Student: The target is a bacterial redoxin domain-containing protein, and the binder is a nanobody, numbered sequentially rather than by an antibody scheme.

Target: MFKKVIWTGLLLAFFAVWQFSGCSKKSNEGNSKTAGTSSKQTAGAAKTSANSQTPLNKMKTNPGTEKSVNNAAPENVLSANIKQYMKKLQIQAPIKSVEAMDFTGVNLNGETVKLSDYRGKVVFLNFWATWCPWCVKEMPSMQTLLEKMQKTNGKNFVILAVDAGESKSQVVKWLKDKNLKFDFVLDPKSQINGMYGVRGLPSTYIVRKNGRILGRAVGARDWATEASYKLFEALLKE

Starting binder: QVQLVESGGGLVQAEGSLRLSCLVSGDIPSLGILGWYRQAPGKQREFVARIWYNNKTEYADSVRGRFTISKDNSKKTLYLQMGSLQPEDTAVYYCRLELFDDYWGQGTQVTVSS

Co-folded model of the target and the binder:
Amino acid sequence: MFKKVIWTGLLLAFFAVWQFSGCSKKSNEGNSKTAGTSSKQTAGAAKTSANSQTPLNKMKTNPGTEKSVNNAAPENVLSANIKQYMKKLQIQAPIKSVEAMDFTGVNLNGETVKLSDYRGKVVFLNFWATWCPWCVKEMPSMQTLLEKMQKTNGKNFVILAVDAGESKSQVVKWLKDKNLKFDFVLDPKSQINGMYGVRGLPSTYIVRKNGRILGRAVGARDWATEASYKLFEALLKE
Amino acid sequence: QVQLVESGGGLVQAEGSLRLSCLVSGDIPSLGILGWYRQAPGKQREFVARIWYNNKTEYADSVRGRFTISKDNSKKTLYLQMGSLQPEDTAVYYCRLELFDDYWGQGTQVTVSS
Repeated sequence: MFKKVIWTGLLLAFFAVWQFSGCSKKSNEGNSKTAGTSSKQTAGAAKTSANSQTPLNKMKTNPGTEKSVNNAAPENVLSANIKQYMKKLQIQAPIKSVEAMDFTGVNLNGETVKLSDYRGKVVFLNFWATWCPWCVKEMPSMQTLLEKMQKTNGKNFVILAVDAGESKSQVVKWLKDKNLKFDFVLDPKSQINGMYGVRGLPSTYIVRKNGRILGRAVGARDWATEASYKLFEALLKE
Repeated sequence: QVQLVESGGGLVQAEGSLRLSCLVSGDIPSLGILGWYRQAPGKQREFVARIWYNNKTEYADSVRGRFTISKDNSKKTLYLQMGSLQPEDTAVYYCRLELFDDYWGQGTQVTVSS
């Protein structure tokens, strides 16, 4: 009861910067070799204004409601209820309907895992690491969500937890005393992380039964909430 | 923060060719969708061409066969090769990056004289 009150009071003040709630592991590669930041100096030609204006041409409209010809990509249409729950959870939907990029990884038993093997299921695709405090902080609520959804839906709801940049032995050692029933996937070279553009941990993608991305959550959440339960129940009935 | 800067516009005679470039700076997700749109005076902005993260391309019917969209990931640059240009292609051309957020460049003018 009183835990919620304390949390709410402070975090709302910094609502503008969600990316800070994540953990970033710089791949210590001081040589990201940045071989390409060729952002040539621009001549300040444009300058200052380009950036200071609200980054988007915000109005709710256009610059271009794309007028379809034959080849327009489909817009991402979501029901009002799903949109409402996503807003409460701060889950951002893609602008266009997109298929989640398939990948192949290896689980803790050495078995091959592909994202496409989960078609027909709702996949909570989580990116984490053992050193990430915010990742660890959200995991109890993820476990609660998993148990609640699987009680009535079985393995049609899964948490696929992709470990960023660590060895199997690091992950197994860390899990030894944890009661987490996630499907863990190793990403020791951060290839899956890079494919999904993960810049900070935790990051979560929600993948629908048809393999399309519902949305992305950057940073930690309490996943054991009524909005979360209603969201995933709706996705499971699709 | 992501910025898009177009270049390569200008005045060209009908039947001529032009190549537009769009430099993308900042952190870009690999799932991003890059595209070109154009707006002629007094008209609404319209779709021209798009390239998806998996390299699938799409074109408006009015430019299919004359325009080619491509990208160079190492240079973080999107291209539009425009051939067989006609006066009707006169417009401001905008680069767009979209997936979760929607980013637009400031545009580059293309003028095709008869």

Where do they meet?

Tutor: The binder's CDR3 lies along target residues Q92 to V98, CDR1 reaches target M195, Y196 and R199, and CDR2 and the framework meet target E66. All the structures and outcomes here are computed, not measured, so real binding may differ.

Student: Binder I33 rests against target K96. Is the I33E mutant predicted to bind more strongly?

Tutor: No, it appears to bind more weakly than the starting design. Glutamate could in principle pair with lysine, but no reliable pose emerges. Losing nonpolar contact with the lysine's carbon chain may contribute.

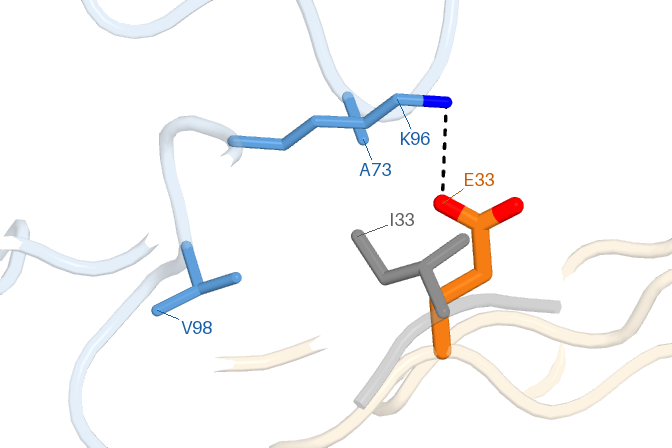
I33E near target A73, K96 and V98, with the old side chain gray, the new one orange and target residues blue. In every panel, a dashed line is a polar contact in that particular model; the description keeps to bonds found in a majority of the models.

Student: Does I33M, at that same contact with target K96, strengthen, weaken or preserve binding?

Tutor: Weakens it, by this estimate, and again the pose is uncertain. Methionine is nonpolar but flexible, so hydrophobicity alone seems insufficient.

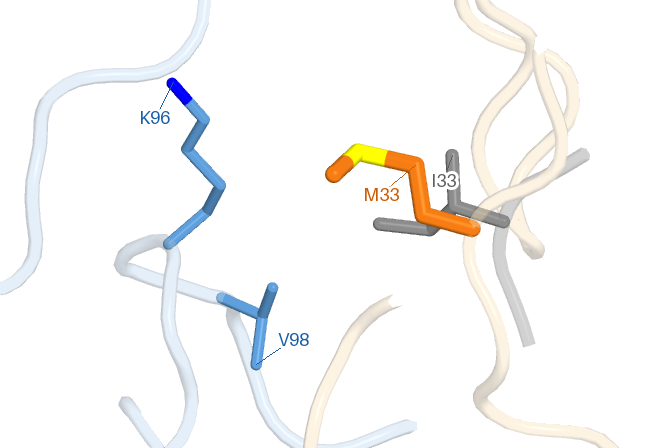
I33M beside target K96 and V98.

Student: Binder D101 hydrogen bonds to target Q92. What's the likely effect of D101L?

Tutor: Likely a loss in binding, with no dependable pose to inspect. Leucine's side chain cannot hydrogen bond, so this spot may prefer a polar group.

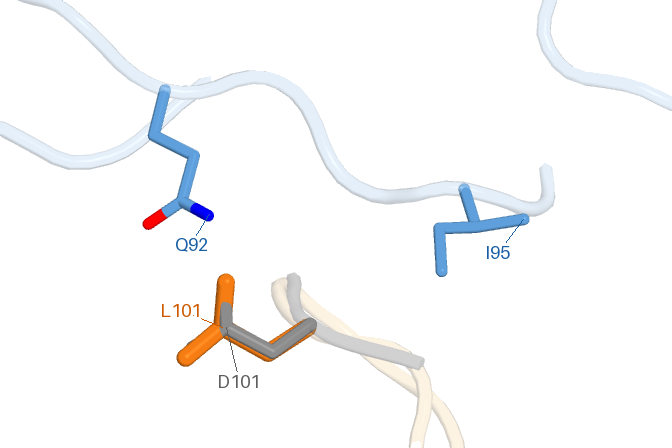
D101L overlaid on the earlier pose, near target Q92 and I95.

Student: Back to binder I33, against target K96. Would you expect I33L to destabilise the complex?

Tutor: Yes, it is likely destabilised, and its placement is unresolved. Since even an isomer fares worse, isoleucine's branching next to the backbone may matter. The starting design remains the current lead.

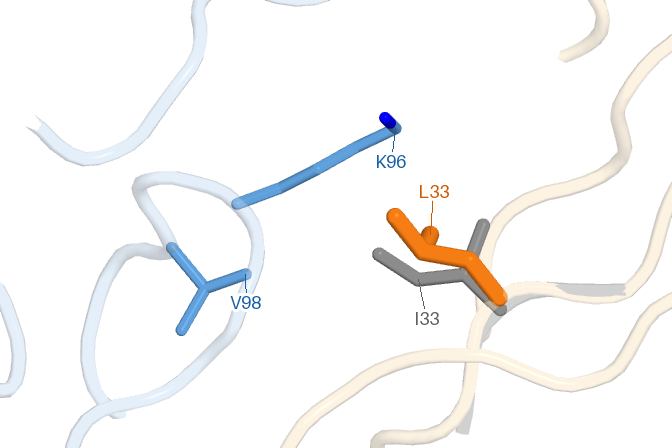
I33L overlaid on the earlier pose, near target K96 and V98.

Student: Binder Y53 hydrogen bonds to the backbone of target E99 and touches target M101. Is Y53W worth it?

Tutor: Not for binding; no change is expected, so tyrosine stays. Tryptophan lies against target A100 and M101 without that bond. The pose shifts, separating binder S30 from target M195 and binder L31 from target M101. The broader ring may just offset these losses.

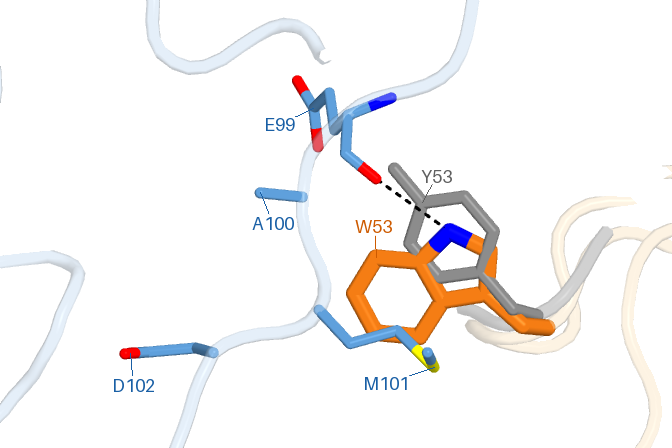
Y53W with target E99, A100, M101 and D102.

Student: Binder S30 touches target M195 and hydrogen bonds to the backbone there and at target G194. Is S30L predicted to bind worse than the current lead?

Tutor: No, they look comparable, and it isn't adopted. Leucine finds no lasting contact. As the binder shifts, its P29 meets target Y196 and its E98 meets target I95, while its Y53 loses the bond to target E99. Serine's bonds seem replaceable.

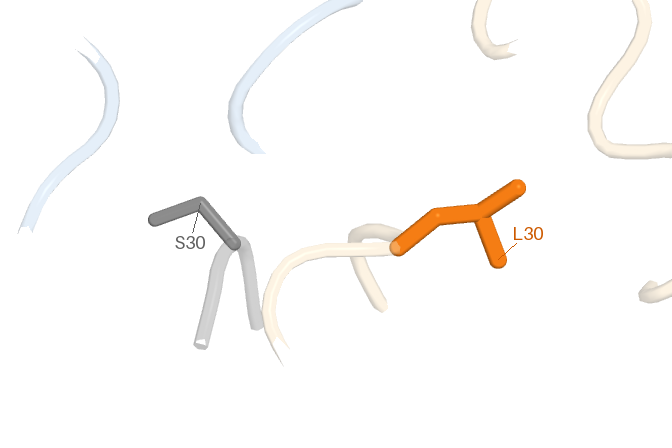
S30L, with no target residue near enough to show.

Student: Is S30P, replacing the same serine at target G194 and M195, predicted to bind more strongly?

Tutor: Yes, it appears to, and it becomes the current lead. The binder takes a different pose, with proline against target M195 and G197. Its ring restricts the backbone and may hold CDR1 in a suitable shape, which leucine would not do.

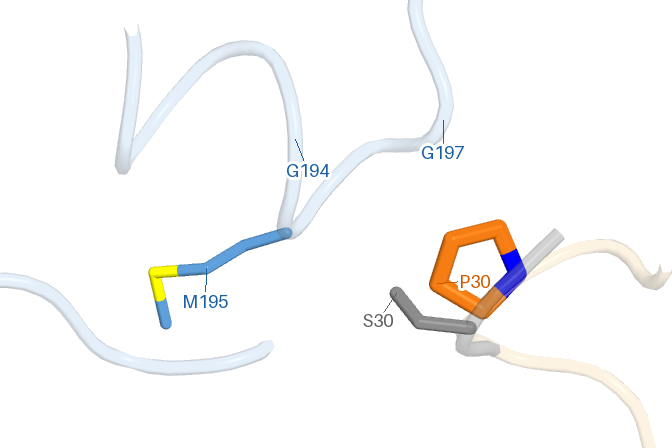
S30P beside target G194, M195 and G197.

Student: Binder P29 has no persistent target contact in this lead. What's your best estimate for P29N?

Tutor: It strengthens binding greatly, by this estimate, making P29N+S30P the current lead. The pose changes again, and asparagine hydrogen bonds to the backbone of target Y196 and to target Y205. Its amide can both donate and accept hydrogen bonds, plausibly anchoring the loop where proline could not.

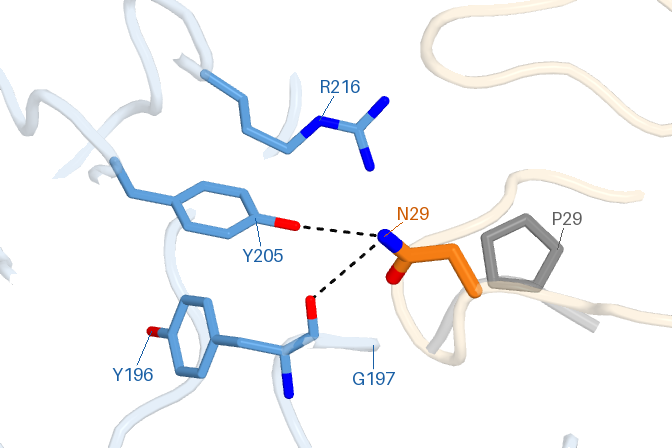
P29N among target Y196, G197, Y205 and R216.

Student: Binder Y103 also lacks a regular target contact. What's the likely effect of Y103V?

Tutor: Likely a large loss in binding. Valine makes no lasting contact either, but the pose shifts. Binder L31 leaves target Y205 and I213, and binder I33 trades target V98 for K96. Tyrosine may support CDR3's shape and so position the interface indirectly.

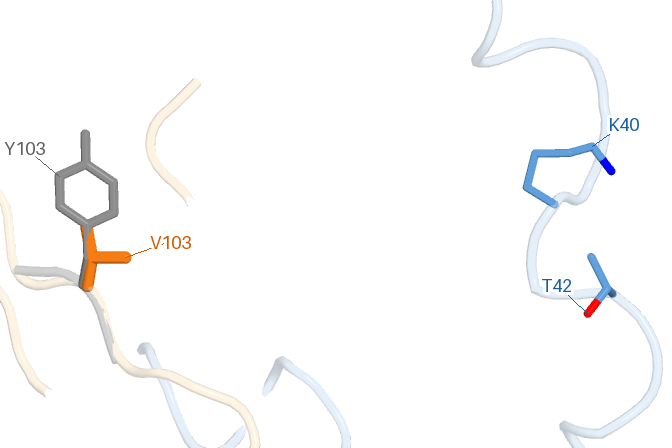
Y103V with target K40 and T42.

Student: Binder D101 now only grazes target Q92 and I95. Would you expect D101E to destabilise the complex?

Tutor: No, stability likely stays the same, so aspartate remains. Glutamate skims the same residues, and a shift brings binder I33 against target K96. At the interface's edge, a longer acid seems to add little.

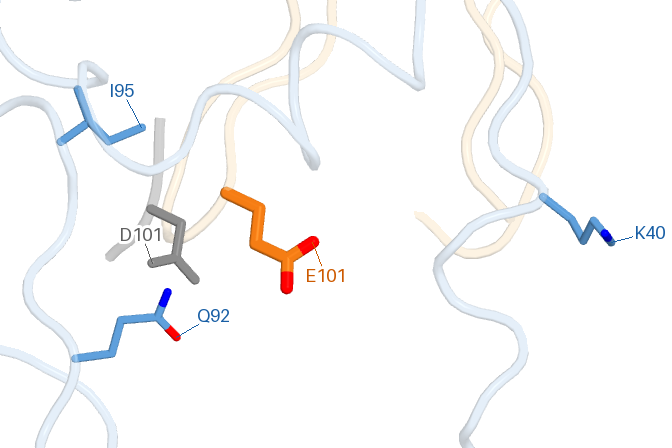
D101E near target K40, Q92 and I95.

Student: Binder W52 hydrogen bonds to the backbone of target S97. Is W52R worth making?

Tutor: Probably, yes. A gain in binding is predicted, and P29N+S30P+W52R becomes the current lead. Arginine keeps that bond, while binder I33 meets target K96 and binder Y53 loses a bond to the backbone of target M101. These contacts don't clearly explain the gain, though a flexible donor may reach the backbone more easily.

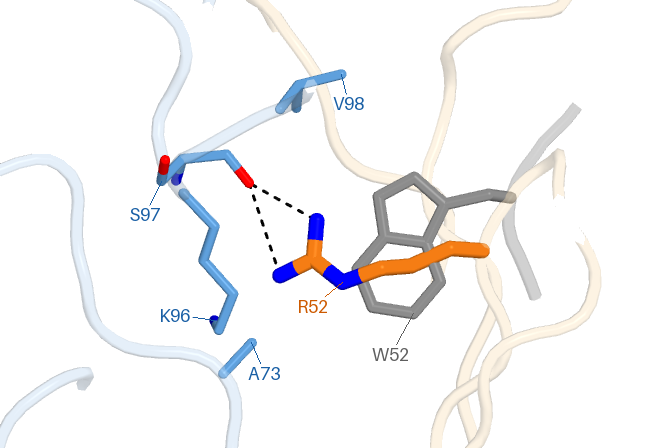
W52R beside target A73, K96, S97 and V98.

Student: Binder L31 nestles among target V98, M101, Y196, Y205 and I213. Is L31M expected to bind worse than the current lead?

Tutor: No, they come out comparable, and leucine stays. Methionine exchanges target V98 for A100 and keeps the rest. This hydrophobic pocket seems to accept either similarly sized side chain.

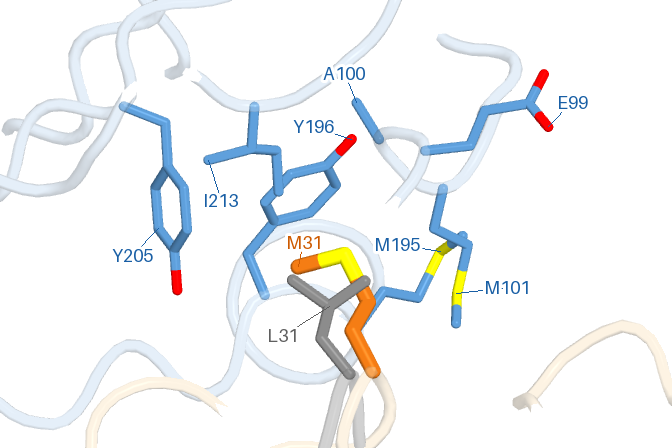
L31M among target A100, M101, Y196, Y205 and I213.

Student: Binder R52 bonds to the backbone of target S97. Is the R52G mutant predicted to bind more strongly?

Tutor: No, it appears to bind more weakly. Glycine has no enduring contact, and binder L31 slips off target V98. Tryptophan and arginine both offer a hydrogen bond donor, so reaching target S97 probably matters.

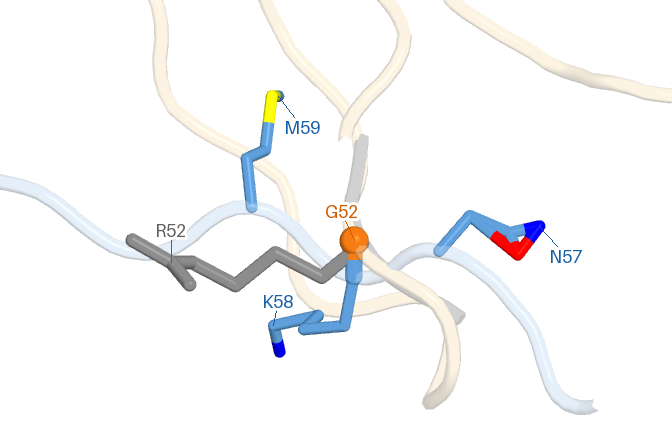
R52G with target N57, K58 and M59.

Student: Binder D101 still just brushes target Q92 and I95. On this lead, does D101E strengthen, weaken or preserve binding?

Tutor: Preserves it, by this estimate, so the lead stands. Glutamate now hydrogen bonds to target Q92, and binder F47 meets target V69. An exposed bond competes with water, which may be why it brings no clear benefit.

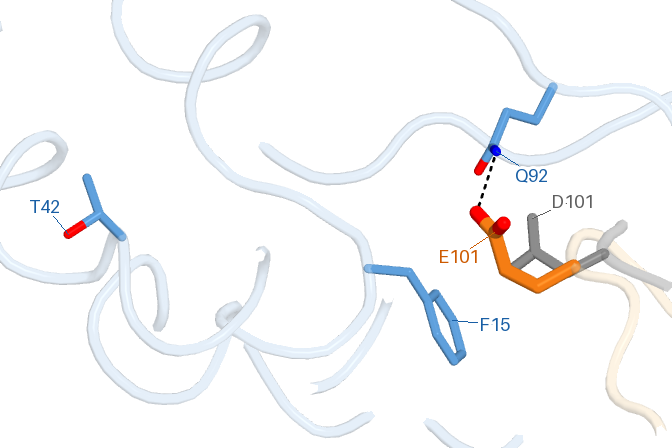
D101E with target F15, T42 and Q92.

Student: Binder G26 holds no stable contact with the target. What's the likely effect of G26S?

Tutor: Likely a large loss in binding. Serine gains no contact, and the pose moves. Binder D27 stops packing against target R199 and binder Y53 loses its bond to the backbone of target A100, although binder D101 bonds to target Q92. Glycine may allow a bend in CDR1 that serine disfavors.

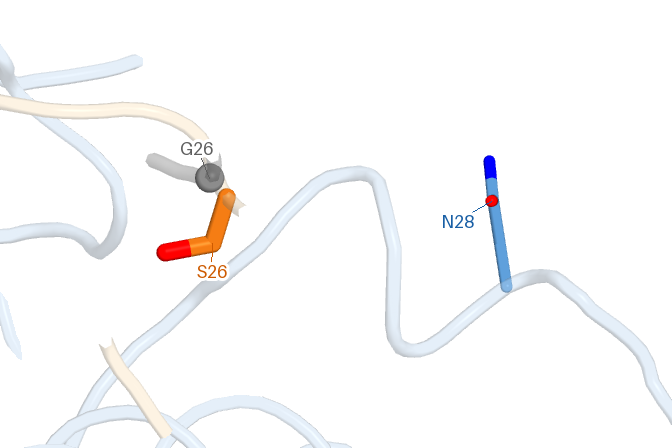
G26S with target N28.

Student: Binder P30 sits against target M195. Would you expect P30G to destabilise the complex?

Tutor: Yes, it is likely much less stable. Glycine forms a backbone-to-backbone hydrogen bond with target M195, but binder L31 moves off target V98 and Y205 toward A100. With serine and leucine also trailing proline, this suggests that loop rigidity matters more here than a hydrogen bond.

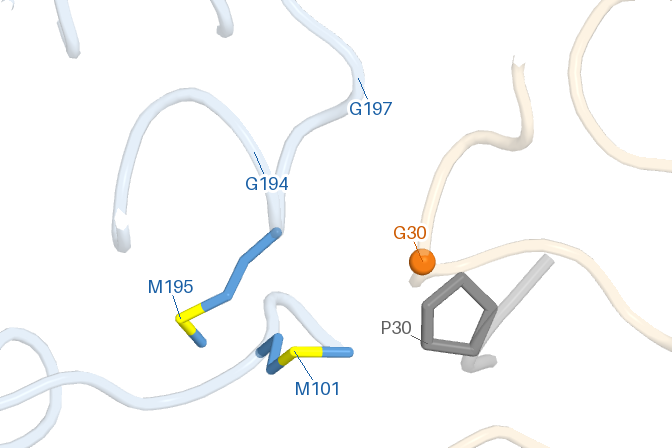
P30G near target M101, G194, M195 and G197.

Student: Binder F100 contacts target Q92, A93, P94, Y205, G215 and R216, and its backbone hydrogen bonds to that Q92. Is F100Y worth a try?

Tutor: Probably not; binding is predicted to fall sharply. Tyrosine loses the bond and its contact with target Y205 and G215. Binder N29 also loses its bond to target Y196, and binder L31 leaves target Y205 and I213. The pocket probably cannot accommodate the hydroxyl, so the displaced ring disturbs CDR1 too.

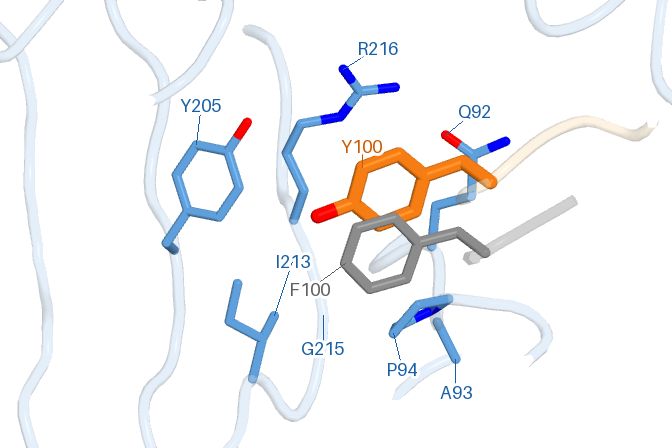
F100Y among target Q92, A93, P94, Y205, G215 and R216.

Student: Which design is best overall?

Tutor: P29N+S30P+W52R, which is predicted to bind far better than the start, with a confidently modelled interface.

Its sequence: QVQLVESGGGLVQAEGSLRLSCLVSGDINPLGILGWYRQAPGKQREFVARIRYNNKTEYADSVRGRFTISKDNSKKTLYLQMGSLQPEDTAVYYCRLELFDDYWGQGTQVTVSS

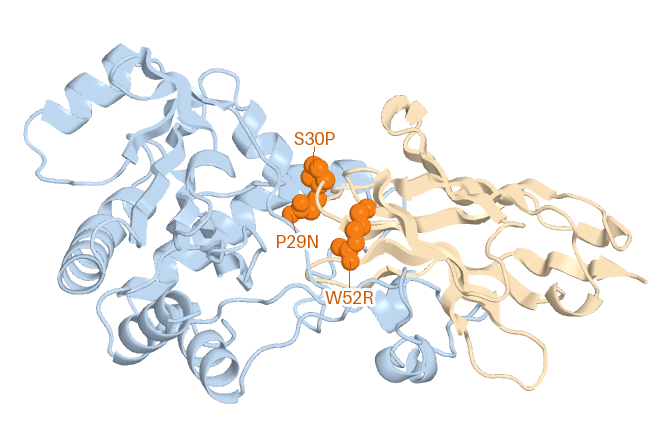
The final complex, with the target pale blue, the binder pale orange and the replaced side chains as orange spheres.

Student: So what does this target want from a binder?

Tutor: The predictions favor nonpolar side chains on both sides of target Y205: phenylalanine at binder 100, and leucine or methionine at 31. They favor asparagine at binder 29 to bond with target Y196 and Y205, proline at 30 against target M195, and isoleucine at 33 against target K96. In CDR2, they favor a long donor such as arginine at 52, reaching the backbone of target S97, and accept tyrosine or tryptophan at 53.

The modelled interface also includes salt bridges from binder D27 to target R199, binder E98 to target K96, and binder R50 and R96 to target E66, plus a backbone bond from binder L99 to target I95. No replacement tests those binder positions.

The predictions argue against a hydroxyl on binder F100, glycine at 30 or 52, and leucine at 101, where either acid serves. They also favor keeping binder G26 and Y103, which seem to shape the loops without steadily touching the target.